# Shaping a nanobody against the glutaredoxin domain of GRXCR1

The target is the glutaredoxin domain of mouse glutaredoxin domain-containing cysteine-rich protein 1 (GRXCR1). The site combines loops rich in hydrophobic residues with two more polar stretches of helix.

Target sequence: LQQPSADLEFDRVVIYTTCLRVVRTTFERCELVRKIFQNHRVKFEEKNIALNGDYGKELDERCRRVSEAPSLPVVFIDGHYLGGAEKILSMNESGELQDLLTKIERVQ

Starting nanobody: EVQLVESGGGLVQPGGSLRLSCAASGFTFSDAWVAWYRQAPGKGRELVAGISSDGITKYADSVKGRFTISRDNAKNTLYLQMNSLRPEDTAVYYCAALLIDPRTDTISFHWGQGTLVTVSS

Backbone model:
């Protein structure tokens, strides 16, 4: 399966997550990131790697391209790697995240 | 080196049964979430069933009541008992292990080579 190009994710928020509670800390971080984007009322696409194994391979390749170990959660905005839970939380608290999201389609 | 080797696939008639096995090595099997995924022609790999280190199971709705996942940590082996098989169960079945380092959130997602299950008269 080919890796989506950055152009196919123009103006989109893509979040890789897991629904598996067996790794509690990772699950809680995924829930935190989801809530942050929900609170901004933007549309986002969630790729749950536990439910679709192709997403796990996809995430590994995308992280490798930016010299990052694959981890969860991970956010891409506009096709570009943004980071995991700590990065998103930091940007949310600073206001930088709201600035990045100005172009993203809103949820009614 | 992580290895996952599936066996037990084959051709079976509708209503029949098969038992898949997955021999695992190269990691601490008892700590891992392990699962069966399947991929039918033209579709992505979907979760069939998974089982946590402490025995909590998750099943796709389409297989609940017909399939049973189990693990034997002493033998480092994951099983899938498939009963009441249907033509739509035809797929390559993959054993998988997900390892997540809780300190770094780094993931390792490992796959077997797959074993073909064909349900046809």
């Amino acid at each position: 399966l080919q890796q989506p190009s950055a152009d196919l994710e123009f103006d989109r928020v893509v979040i890789y997550t897991t629904c598996l509670r067996v790794v509690r800390t990772t699950f809680e971080r995924c829930e935190l990131v989801r809530k942050i984007f929900q609170n901004h009322r933007v549309k986002f696409e969630e790729k749950n790697i536990a439910l679709n194994g192709d997403y796990g391979k996809e995430l590994d390749e995308r992280c490798r391209r930016v010299s990052e170990a694959p981890s969860l959660p991970v956010v891409f905005i506009d096709g570009h790697y943004l980071g995991g839970a700590e990065k998103i939380l930091s940007m949310n608290e600073s206001g930088e995240l709201q600035d990045l999201l100005t172009k993203i389609e809103r949820v009614q | 080196e992580v290895q996952l080797v599936e066996s037990g696939g084959g051709l079976v008639q509708p209503g029949g049964s098969l038992r898949l096995s997955c021999a695992a090595s190269g990691f601490t099997f008892s700590d891992a979430w392990v699962a069966w995924y399947r991929q039918a022609p033209g579709k992505g790999r979907e979760l069939v069933a998974g089982i946590s280190s402490d025995g909590i199971t998750k099943y796709a709705d389409s297989v609940k009541g017909r399939f049973t996942i189990s693990r034997d940590n002493a033998k480092n082996t994951l099983y899938l008992q498939m009963n009441s098989l249907r033509p739509e169960d035809t797929a390559v079945y993959y054993c998988a292990a997900l390892l997540i380092d809780p300190r770094t959130d780094t993931i390792s997602f490992h796959w077997g080579q797959g074993t073909l299950v064909t349900v046809s008269s």

All structures and binding effects here come from computation, not measurement. Each step makes substitutions in the running best, initially the starting nanobody, within its three binding loops, CDR1 to CDR3. Numbering is sequential along each chain and follows no antibody scheme.

## CDR3 and its neighbouring loops

Q: Step 1 makes K58→D in CDR2 and T106→Y in CDR3. The starting nanobody has no reliable placement on the target, so neither residue has known partners. What do a reversed charge and an added ring do?

A: Predicted affinity decreases. The placement stays uncertain, leaving no contacts to explain why.

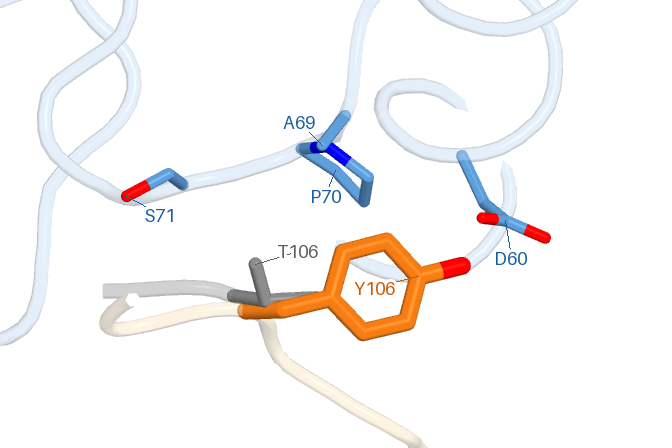
Binder substitution T106→Y, with the old side chain gray, the new one orange, and target D60, A69, P70 and S71 blue. The close-ups each come from a single predicted structure, whose polar contacts are dashed; some don't hold up in repeat predictions, and the text doesn't count them.

Q: Step 2 tries W33→F in CDR1 and I107→L in CDR3, again with no known partners. How do a smaller aromatic and a differently branched side chain fare?

A: The pair is expected to hurt. Both changes are conservative, but without a dependable model of the complex, the cause is unclear.

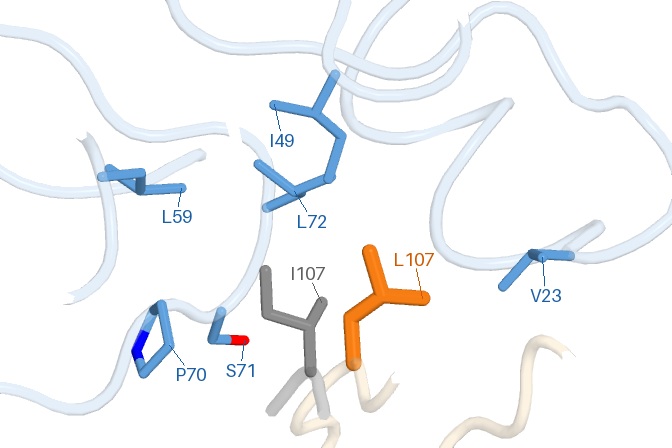
Binder I107→L with target I49, P70 and L72.

Q: Step 3 combines W33→I with D105→Y, at positions whose contacts are still undefined. What follows when CDR1 loses an aromatic and CDR3 gains one?

A: Predicted affinity falls, and the nanobody still has no clear position on the target.

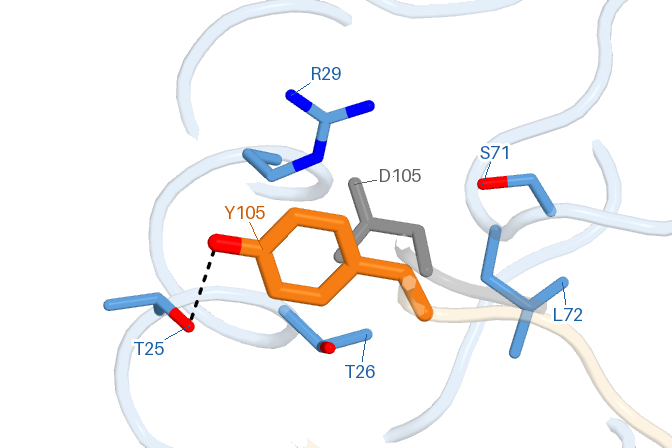
Binder D105→Y with target T25, T26, R29 and L72.

Q: Step 4 makes T106→A alone, removing a hydroxyl and a methyl with no assigned partners. Does the trim matter?

A: Predicted affinity is about the same. The binding geometry remains unresolved, and the starting nanobody stays the running best.

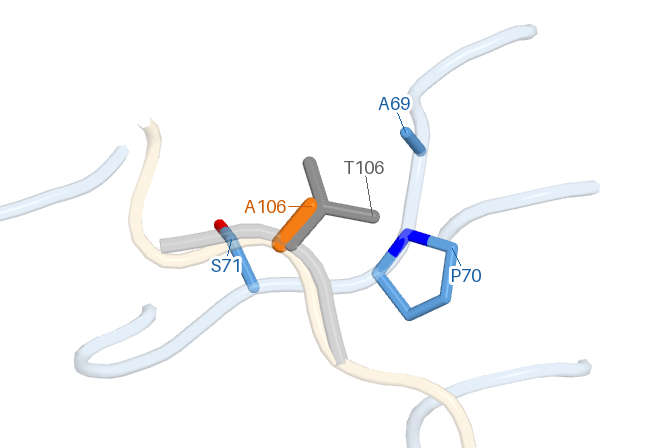
Binder T106→A with target A69, P70 and S71.

Q: Step 5 makes D105→S, replacing an acid of unknown contacts with a smaller, neutral residue. What happens?

A: Predicted affinity increases greatly, giving a new running best with a well-defined position on the target. Binder S105 rests against target T26 and hydrogen bonds to it, while its backbone pairs with that of target L72. This substitution alone earns the credit. A likely reason is that a small hydroxyl fits where a carboxylate is costly to strip of water.

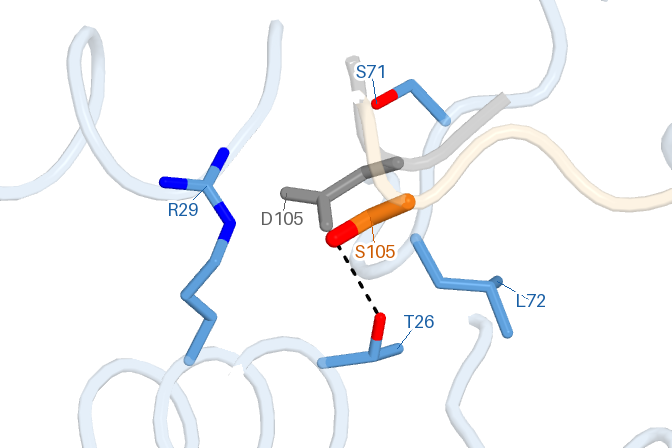
Binder D105→S with target T26, R29, S71 and L72.

## The hydrophobic patches of the target's loops

Q: Step 6 introduces K58→L and I107→V. Binder K58 lies against target L51, while I107 contacts target I49, P70 and L72 and shares a backbone hydrogen bond with P70. How do shorter side chains fare?

A: The pair is expected to help and is carried forward. V107 keeps all those contacts, L58 only grazes target L51, and binder F109 now reaches target G56. Valine may let CDR3 settle closer, or losing a charge beside a leucine may be favorable; this step cannot separate the two.

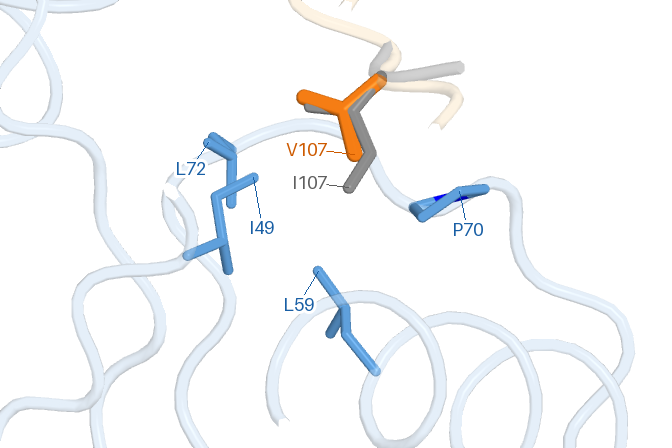
Binder I107→V with target I49, L59, P70 and L72.

Q: Step 7 brings S52→D, P102→A, S108→R and F109→W. Binder S52 brushes target V22, P102 skims target V23 and T25, S108 has no lasting partner, and F109 covers target I49 and G56. What is the net effect?

A: Predicted affinity increases, and all four join the running best. D52 sits more firmly against target V22, and W109 covers the same residues with a larger ring. A102 remains a light contact, and R108 finds no regular partner. Fuller packing at 52 or 109 is plausible, though no substitution is isolated.

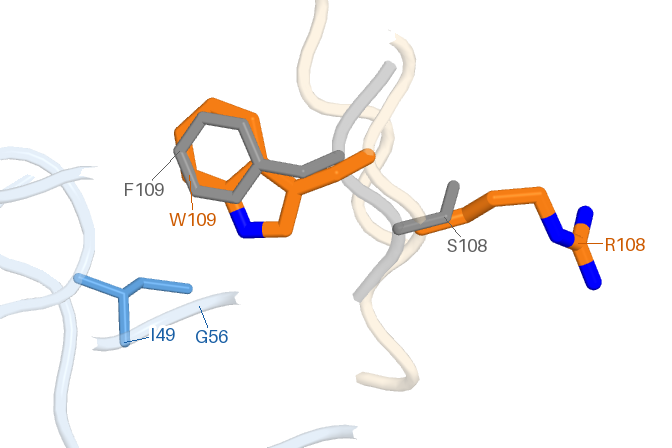
Binder F109→W and S108→R with target I49 and G56.

Q: Step 8 makes W33→Y, L58→W, A102→L and T106→F. Binder W33 rests on target L20 and T106 on target P70. L58 grazes target C19 and L51, as A102 does target V23 and T25. What comes of this mostly bulkier set?

A: Predicted affinity decreases sharply, so the set is dropped. The nanobody can no longer be placed reliably. Crowding or the loss of tryptophan at 33 could be responsible.

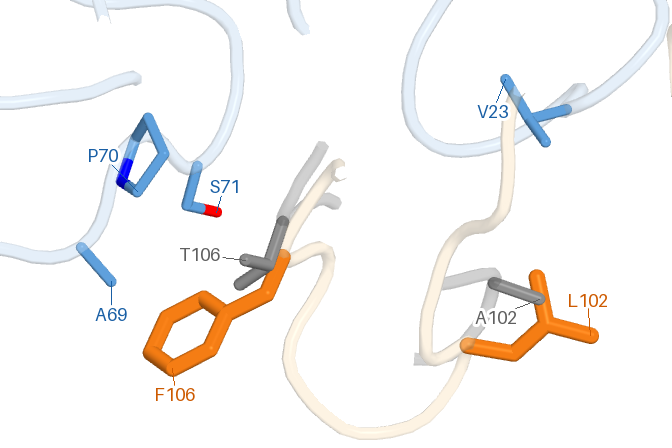
Binder T106→F and A102→L with target V23, A69, P70 and S71.

Q: Step 9 pairs V107→W with W109→S. Binder V107 touches target I49, P70 and L72, and W109 lies over target I49 and G56. What does moving the tryptophan do?

A: The move is expected to hurt and is not kept. W107 retains valine's contacts and reaches target G56, but S109 disengages. Binder I100 gains target T18, while binder Y37 and L98 lose their packing against target A50 and I49, respectively. One large ring seems a poor replacement for two hydrophobic residues sharing the patch.

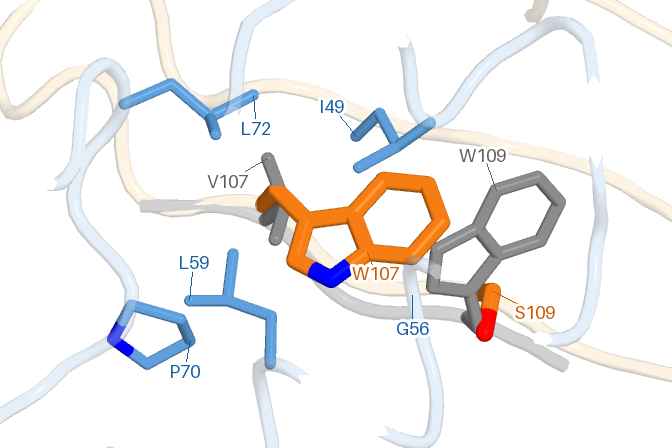
Binder V107→W and W109→S with target I49, G56, P70 and L72.

## The helix at target T26 and the loops beside it

Q: Step 10 tries D54→M and S105→D. Binder D54 just reaches target V22, while S105 hydrogen bonds to target T26, the L72 backbone and, in this model, R29. How does an acid fare beside that arginine?

A: Predicted affinity decreases, and the running best stands. D105 does form a salt bridge with target R29 and keeps the bonds to T26 and L72, while M54 presses against target V22. However, 105 no longer packs against T26, binder T104 loses a backbone hydrogen bond to target S71, and binder T106 and Y37 lose packing with target P70 and A50. The salt bridge may come at the expense of the wider fit, although M54 could share the blame.

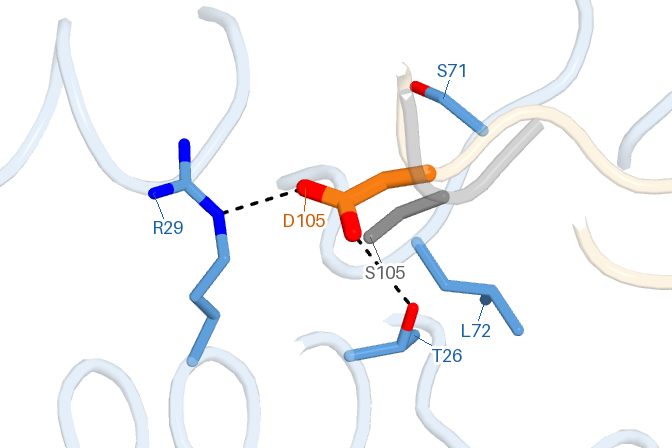
Binder S105→D with target T26, R29, S71 and L72.

Q: Step 11 combines W33→V, D52→M, T106→N and V107→F. The first three original residues touch target L20, V22 and P70, respectively, and V107 sits among target I49, P70 and L72. How does the interface respond?

A: These substitutions are expected to hurt badly and are discarded. No trustworthy arrangement of the complex remains. With four contacts altered together, the cause cannot be pinned down.

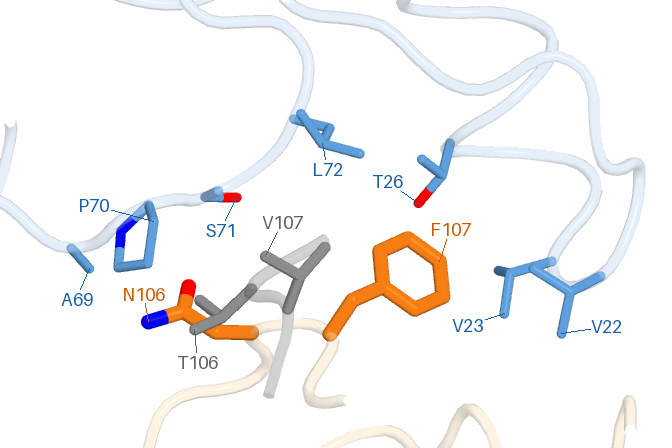
Binder V107→F and T106→N with target V23, T26, P70 and L72.

Q: Step 12 makes W33→K, I100→Y, S105→M and T106→Y. Binder W33 meets target L20, I100 meets target V23 and T26, S105 bonds to target T26, R29 and L72, and T106 meets target P70. What do a new charge and a bulkier CDR3 bring?

A: A large decrease in predicted affinity follows, and none is kept. The nanobody's position becomes uncertain. Methionine cannot reproduce serine's hydroxyl bonds, which may contribute, but any of the four could matter.

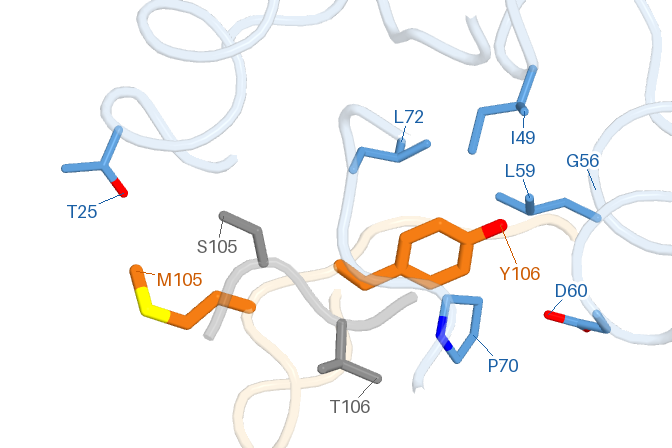
Binder T106→Y and S105→M with target T25, I49, P70 and L72.

## The interface rim and the turn of CDR3

Q: Step 13 introduces D31→T in CDR1 and I56→T in CDR2. Neither original residue consistently touches the target. Does changing them register?

A: Predicted affinity increases, and both are carried forward. Neither threonine has a steady partner, but binder Y37 gains packing with target N52, and binder D54 with target V22. The effect may be indirect, through loop shape or charge; local contacts do not explain it.

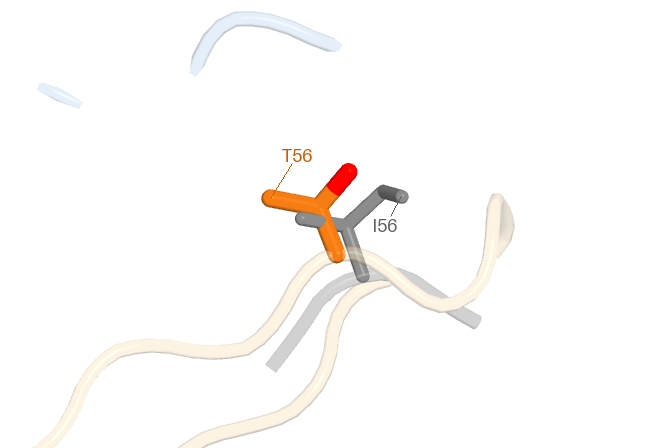
Binder I56→T, with no target residue near enough to be drawn.

Q: Step 14 restores two starting residues through D52→S and R108→S. Binder D52 lies against target V22, and R108 has no persistent contact. What does the reversal do?

A: It is expected to hurt, so D52 and R108 stay. S52 still contacts target V22 and S108 stays unengaged, yet binder Y37 loses target N52 and W109 loses target I49. At least one of the charged residues appears to support the fit indirectly.

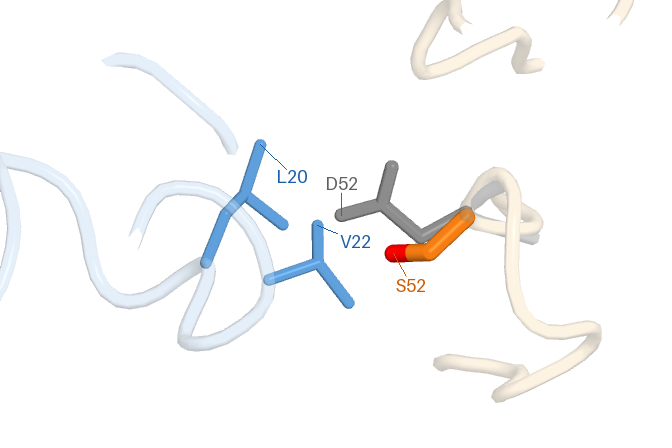
Binder D52→S with target L20 and V22.

Q: Step 15 pairs A102→K with S105→L. Binder A102 skims target V23 and T25, and S105 hydrogen bonds to target T26 and the L72 backbone. How do longer side chains fare here?

A: Predicted affinity drops steeply, and the pair is set aside. L105 leans on target R29 but loses both hydrogen bonds, and K102 has no stable partner. Binder V107 and R108 gain target S71 and P70, while binder Y37 loses packing with target A50 and N52, and binder D54 with target V22. Leucine probably unseats the loop, though lysine may contribute.

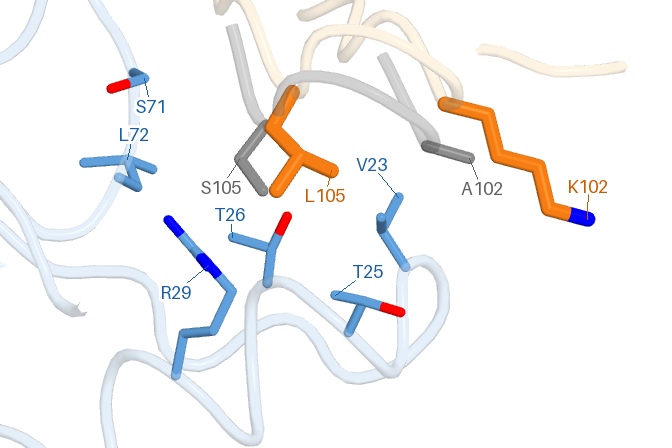
Binder S105→L and A102→K with target V23, T25, T26, R29 and L72.

Q: Step 16 makes T28→P, D54→G, L99→E and T106→I. Binder T28 and L99 have no regular partners, while D54 touches target V22 and T106 touches target P70. Where does the balance fall?

A: Predicted affinity is essentially unchanged, and the running best is retained. I106 spreads across target A69, P70 and S71, but P28, G54 and E99 make no steady contact. Binder Y37 also loses target N52, and L98 loses target I49. Gains and losses may cancel.

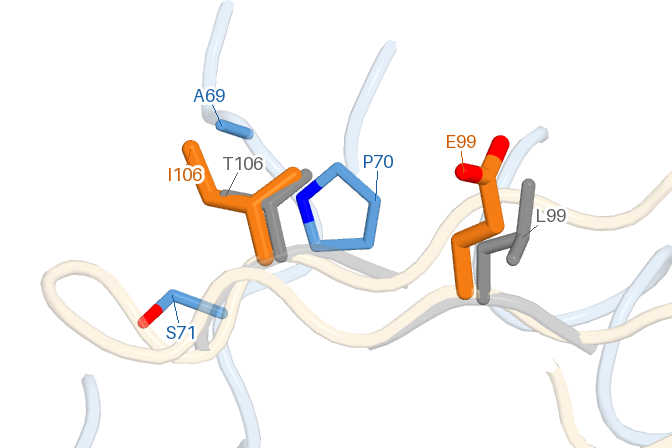
Binder T106→I and L99→E with target A69, P70 and S71.

## The whole interface

The overall best is the design from step 13, with predicted affinity far above the start. It carries D31→T, S52→D, I56→T, K58→L, P102→A, D105→S, I107→V, S108→R and F109→W.

Final nanobody: EVQLVESGGGLVQPGGSLRLSCAASGFTFSTAWVAWYRQAPGKGRELVAGIDSDGTTLYADSVKGRFTISRDNAKNTLYLQMNSLRPEDTAVYYCAALLIDARTSTVRWHWGQGTLVTVSS

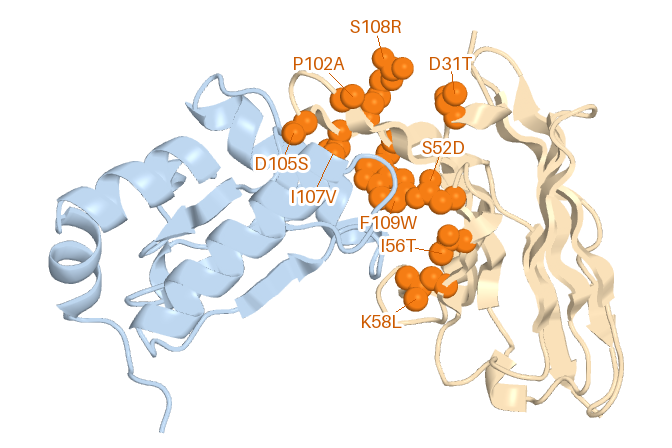
The final complex, with the target pale blue, the binder pale orange, and side chains that differ from the start as orange spheres.

The predictions favor a CDR3 that hydrogen bonds along target P70 to L72 through binder positions 104, 105 and 107. The clearest preference is for small, neutral, polar serine at 105, beside target T26. Hydrophobic side chains complete the fit: compact V107, aromatic W109 and L98 gather around target I49, while I100 covers target V23 and T26.

Outside CDR3, binder W33 meets target L20, and binder D52 and D54 meet target V22. The framework also takes part, with Y37, R45, L47 and W111 engaging target A50 to D54, though those positions are untested. The predictions also favor keeping the binder pairs D52 with R108 and T31 with T56, for reasons the contacts leave open.

In the binder, they disfavor aspartate or bulk at 105. They also lean against aromatics at 106 or 107 and against replacing W33, although the evidence on bulk, aromatics and W33 comes only from combined substitutions. Overall, the predictions favor a close-fitting CDR3 backbone, a small hydroxyl at target T26, and hydrophobic cover over target I49.